The target was a sigma-70 family RNA polymerase sigma factor from an unclassified Bradyrhizobium.

Target sequence: MSLNPNDDRKKFATVVAPYLADAHAFARWLTHNRADAEDVVQEACIRAFRALPRFSGPNARAWLLTIVRNTAFTLLRKKRPRLWSALTN

Starting binder sequence: MSRSIFEEILEEYKEALERKGRDPAPFYEFIEILLGPPDPDNPDSPPDPEDREIGIAILYRLLRALA

Predicted structure:
Amino acid sequence: MSLNPNDDRKKFATVVAPYLADAHAFARWLTHNRADAEDVVQEACIRAFRALPRFSGPNARAWLLTIVRNTAFTLLRKKRPRLWSALTN
Amino acid sequence: MSRSIFEEILEEYKEALERKGRDPAPFYEFIEILLGPPDPDNPDSPPDPEDREIGIAILYRLLRALA
Repeated sequence: MSLNPNDDRKKFATVVAPYLADAHAFARWLTHNRADAEDVVQEACIRAFRALPRFSGPNARAWLLTIVRNTAFTLLRKKRPRLWSALTN
Repeated sequence: MSRSIFEEILEEYKEALERKGRDPAPFYEFIEILLGPPDPDNPDSPPDPEDREIGIAILYRLLRALA
């Protein structure tokens, strides 16, 4: 249990902040839409911050990108559940 | 061994990047995450079938954008 907000900031700075550019690139790759990618990264950062106490390593980049993927999938399901079927025809 | 539709689309995407003179290596990491376990803290988490459908659609769109 963390009682020190500086520990939370340091963990964010070590685990998340170095990979935010990768998160944006991945979100753009997943959504092919700049506005959607910005929404995905914003939500993924919130989810990552909430999940930080459980993160134990070793691969922070893969950890964050997995959260980005899951966030993007949630967004794509909600917007138009069958939108992607037209792209596979 | 039979190939999945993922493997076919992945190979076509790699070839399309190379034809455009682009390095496919950065996209291998994205593809590994796209196809990897859904729980970032549990590498044994089972895949969601709807996630697979979305992953295929994303790869197919990316391939068409290069073609």

Every structure and outcome here was computed rather than measured, with each effect inferred by comparing predicted interfaces.

## Candidate 1: R61K

We began with the starting binder as our template, the design to beat. Its R61, in helix 3, rested against target W84. The R61K variant's affinity was estimated to be lower than the template's, so arginine stayed. Lysine met target L87 instead, and the salt bridge from binder D51 to target R69 disappeared. Arginine's flat guanidinium group may have suited the tryptophan ring better.

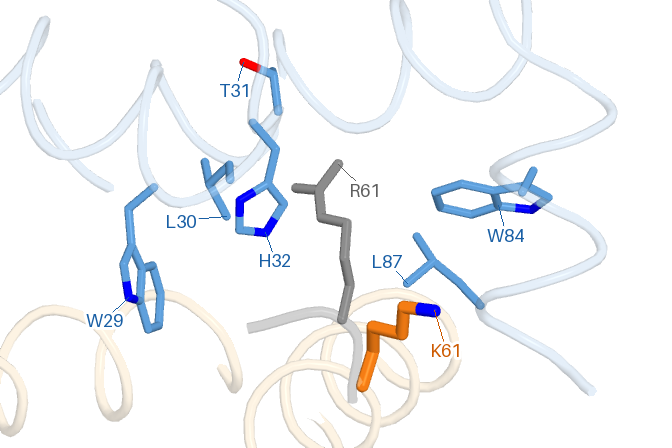
R61K near target W29, W84 and L87, with the old side chain in gray, the new one in orange and target residues in blue. The close-ups each come from a single predicted structure, whose polar contacts are dashed; the description keeps to bonds found in a majority of the models.

## Candidate 2: F27L and L59F

Binder F27 in helix 2 and L59 in helix 3 both leaned on target W29. With F27L and L59F together, the prediction was a poorer binder, and neither was kept. L27 still reached the tryptophan, but F59 found no lasting partner, and binder Y13 lost its hydrogen bond to that same ring. The exchange may have disturbed the fit around target W29, though we could not blame either edit alone.

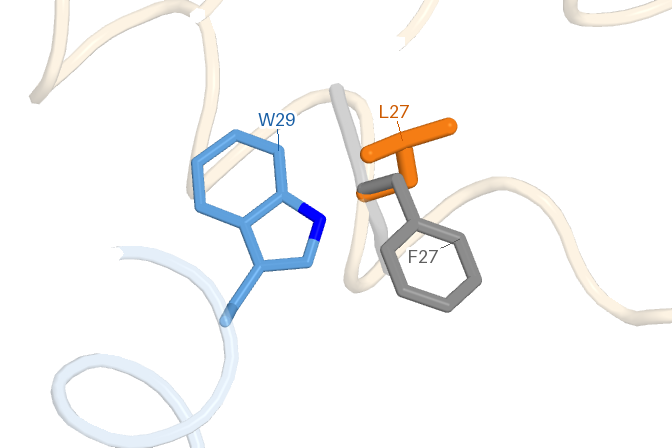
F27L beside target W29.

## Candidate 3: L62E

Binder L62, in helix 3, also touched target W29. Under L62E, the modelled interface became neither stronger nor weaker, and the template stood. Glutamate kept the contact, while binder R61 gained a hydrogen bond to the backbone of target W29. Perhaps this position lay at the rim, where the charge could stay in water.

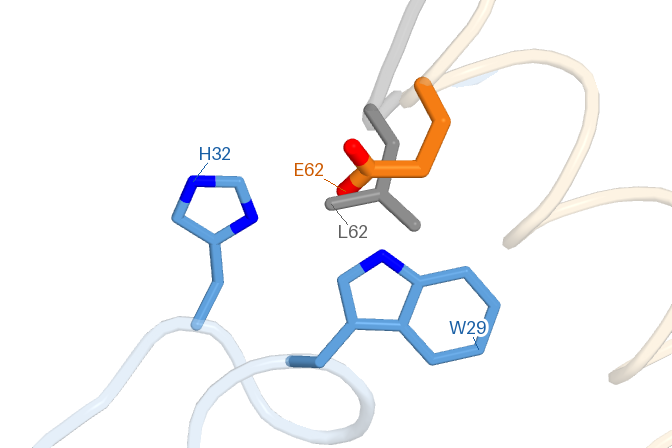
L62E with target W29 and H32.

## Candidate 4: D51Q

Binder D51, in helix 3, formed a salt bridge with target R69 and lay against target F73. Swapping in D51Q was predicted to make a stronger binder, and this became the template. Glutamine stayed on target F73 and hydrogen-bonded to target N70. Meanwhile, target R69 gained hydrogen bonds to the binder backbone at I33, P37 and P38, and lost the one at L34. Giving up the salt bridge may have freed that arginine to settle against the backbone.

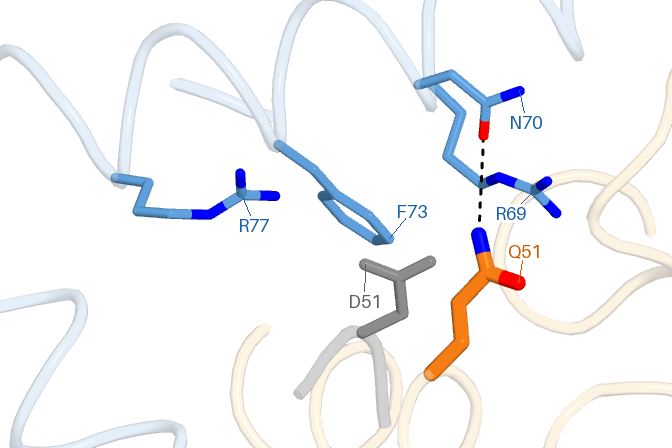
D51Q among target R69, N70, F73 and R77.

## Candidate 5: E29R

Binder E29, in helix 2, made a salt bridge with target R61. For E29R, we computed far weaker binding and kept the glutamate. No reliable bound arrangement emerged, so there were no new contacts to read. Most likely, the edit replaced an attraction with repulsion between arginines.

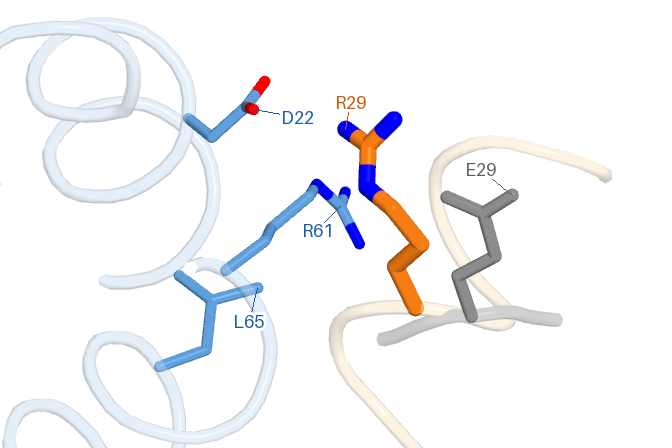
E29R overlaid on the template's pose, near target D22, R61 and L65.

## Candidate 6: L34N

Binder L34, in helix 2, nestled against target W29 and F73. With L34N, binding was expected to fall sharply, and the edit was dropped. The complex could not be modelled with confidence. A small polar amide was probably a poor substitute for leucine against these aromatic rings.

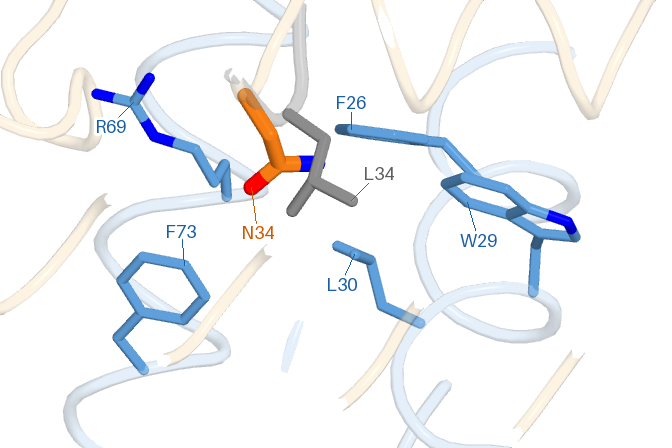
L34N superimposed on the template's pose, with target F26, W29, L30, R69 and F73.

## Candidate 7: I33Q

Next door, binder I33 contacted target F26, A62, L65 and T66, and its backbone hydrogen-bonded to target R69. The I33Q variant's affinity was estimated to be far below the template's, so isoleucine remained. Here too, the binder's placement was uncertain. This largely hydrophobic patch presumably could not repay the cost of stripping water from glutamine.

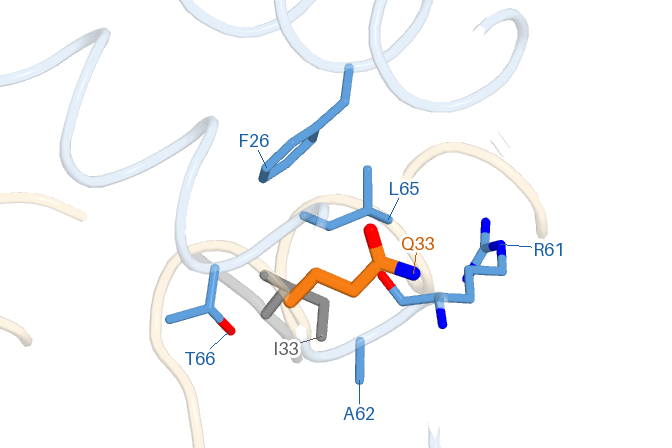
I33Q placed on the template's pose, among target F26, A62, L65 and T66.

## Candidate 8: P38A

Binder P38, in the loop between helices 2 and 3, made backbone hydrogen bonds to target R69 and N70. P38A gave what was likely a poorer binder, and we left it behind. Alanine preserved those bonds, although binder I58 lost touch with target F73. Proline's value may have been its rigidity, holding the loop ready to bind.

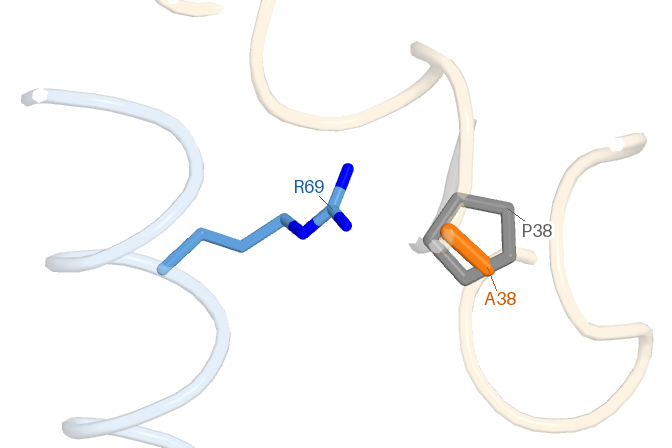
P38A beside target R69.

## Candidate 9: D39E

Binder D39, in the same loop, only grazed target T66. Under D39E, the predicted interface became weaker, and the template was unchanged. Yet glutamate settled against target T66 and added a hydrogen bond to target N70. The contacts did not explain the loss; possibly the shorter aspartate better supported the loop's shape.

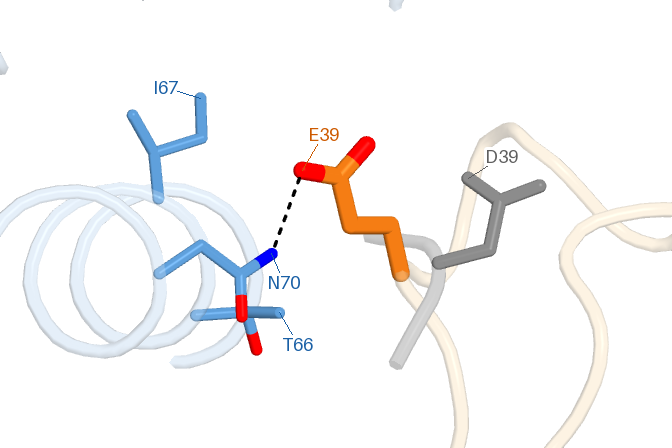
D39E near target T66, I67 and N70.

## Candidate 10: A57D

Binder A57, in helix 3, sat against target L87. Swapping in A57D left a much weaker binder by prediction, so alanine stayed. Aspartate pressed against both L83 and L87 of the target, and binder I54 lost contact with target T88. The likely penalty was placing a charge against leucines that offered it no polar partner.

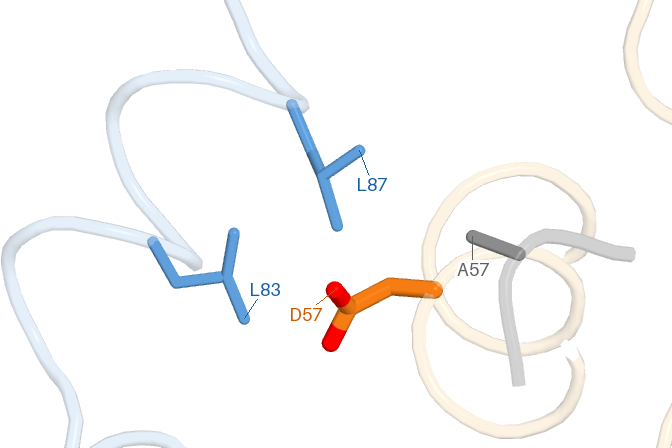
A57D with target L83 and L87.

## Candidate 11: I31A

Binder I31, in helix 2, was another neighbor of target W29. Computed binding for I31A was essentially unaltered, and the edit was not adopted. Alanine hardly reached the ring, while binder L62 picked up a contact with target H32. Apparently, not every side chain around this tryptophan mattered equally.

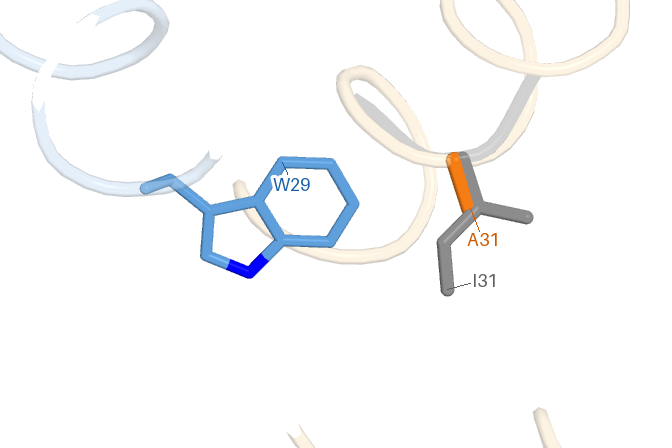
I31A beside target W29.

## Candidate 12: S45A and I54L

Binder S45, in the loop, had no consistent target contact, while I54, in helix 3, touched target F73, W84 and T88. With S45A and I54L together, binding was expected to increase, and both entered the template. A45 remained out of contact; L54 kept target F73 and W84 but traded T88 for L87. That more hydrophobic pairing may have helped, but neither edit was tested alone.

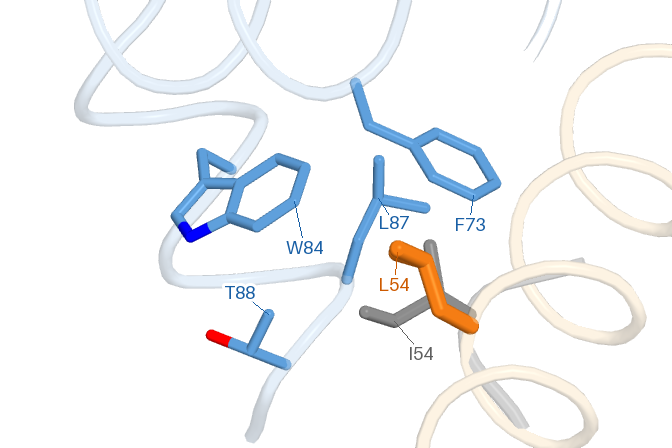
I54L among target F73, W84, L87 and T88.

## Candidate 13: P26R

Binder P26, in helix 2, had no regular partner on the target. The P26R variant's affinity was estimated to be higher than the template's, and we carried it forward. Arginine made no lasting contact either, and binder L59 slipped off target W29. The contacts offered no explanation, though replacing proline might have benefited the helix itself.

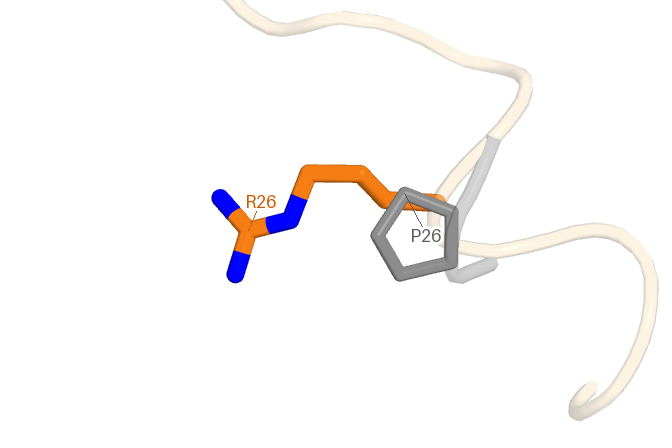
P26R, with no target residue close enough to be drawn.

## Candidate 14: F30H

Binder F30, in helix 2, lay against target A25, F26 and W29. F30H was predicted to be a far poorer binder and was set aside. Histidine still met the target's aromatic residues but lost A25, and binder I58 lost target L87. The smaller, more polar ring probably filled this hydrophobic site less well.

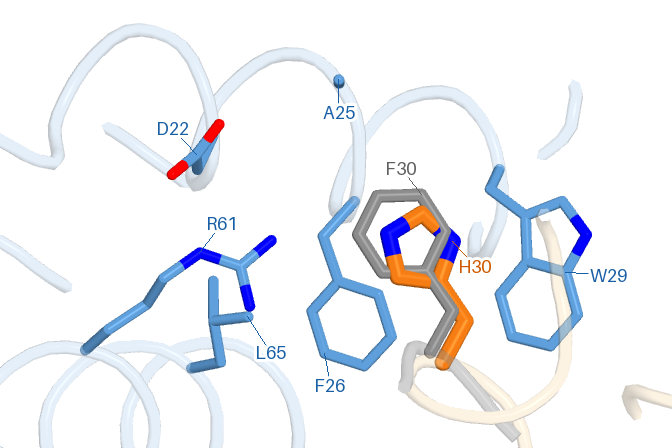
F30H near target A25, F26, W29 and L65.

## Candidate 15: M1S and F30H

Here M1S, at the binder's N-terminus and without any stable target contact, accompanied F30H, where phenylalanine touched target A25, F26 and W29. Under the pair, the modelled interface became weaker than the template's, and neither was retained. Histidine again missed target A25, S1 found no partner, and binder L59 regained target W29. The drop was milder than for F30H alone, for no clear reason, but again suggested that this site preferred phenylalanine.

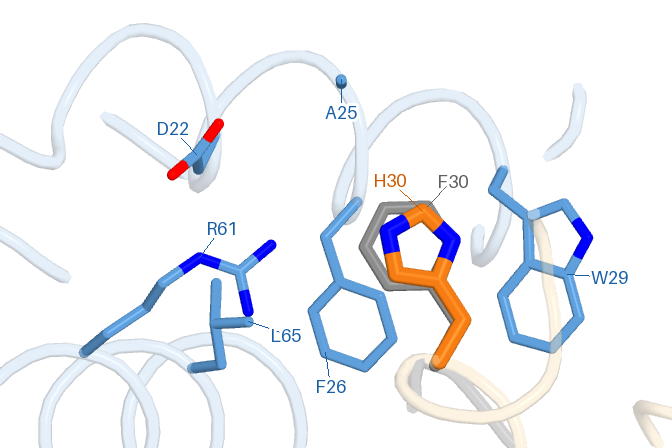
F30H in the variant also carrying M1S, with target A25, F26, W29 and L65.

## Candidate 16: D39L

This edit returned to binder D39, the loop residue that just brushed target T66. Swapping in D39L left a far weaker binder by prediction, so we kept aspartate. Leucine found no steady partner, and the backbone hydrogen bonds from binder P37 to target R69, and from binder P38 to target R69 and N70, vanished. Taken with D39E, this suggested that aspartate's short, polar side chain helped shape the loop.

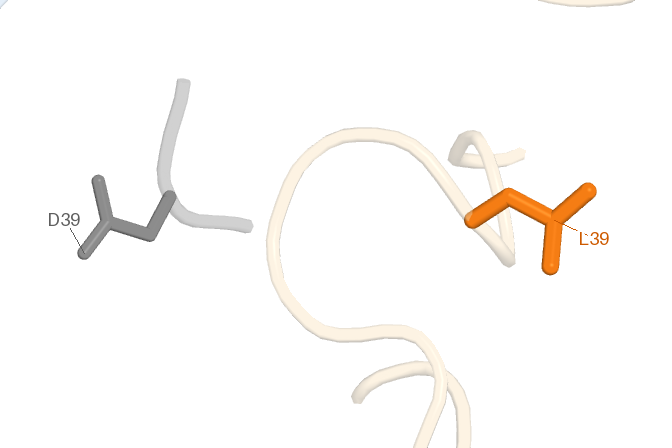
D39L with the template laid onto the variant's pose and no target residue near enough to be drawn.

## What the predictions favored

The best design carried P26R, S45A, D51Q and I54L. It was predicted to bind far better than the start, with a confidently modelled interface.

Final binder sequence: MSRSIFEEILEEYKEALERKGRDPARFYEFIEILLGPPDPDNPDAPPDPEQRELGIAILYRLLRALA

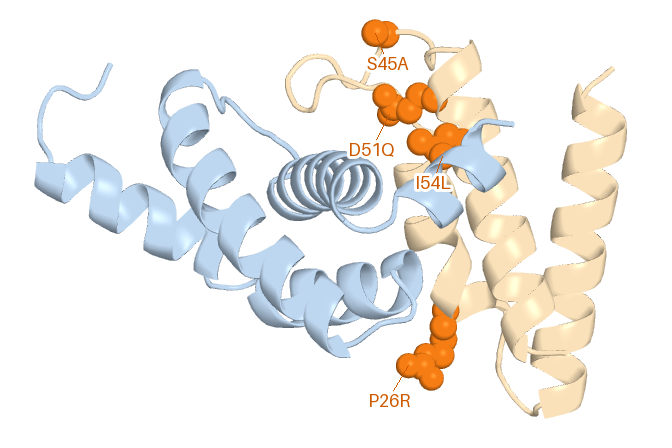
The whole final complex, with the target in pale blue, the binder in pale orange and side chains that differ from the start as orange spheres.

The predictions favored a hydrophobic face on binder helix 2, with F30, I33 and L34 covering the target surface around F26, W29, L65 and F73. Beside it, they favored an acidic binder E29 opposite target R61.

In the binder's loop, they favored keeping P38 and D39, with the backbone available to hydrogen-bond to target R69 and N70. Binder P40 against target W63 and D41 paired with target R54 also featured in the final interface, but were never varied.

On binder helix 3, they favored neutral glutamine over aspartate at 51, a small nonpolar side chain at 57 against target L87, and arginine over lysine at 61. Binder L54, adopted together with A45, and the untested I58 supplied hydrophobic cover for target F73 and L87. Away from direct contact, arginine was preferred to proline at binder 26, while binder 31 tolerated alanine and 62 tolerated glutamate.

The things to avoid, by these predictions, were polar side chains at binder 30, 33 and 34, a positive charge at 29, a negative charge at 57, and replacements at 38 or 39 that might unsettle the loop.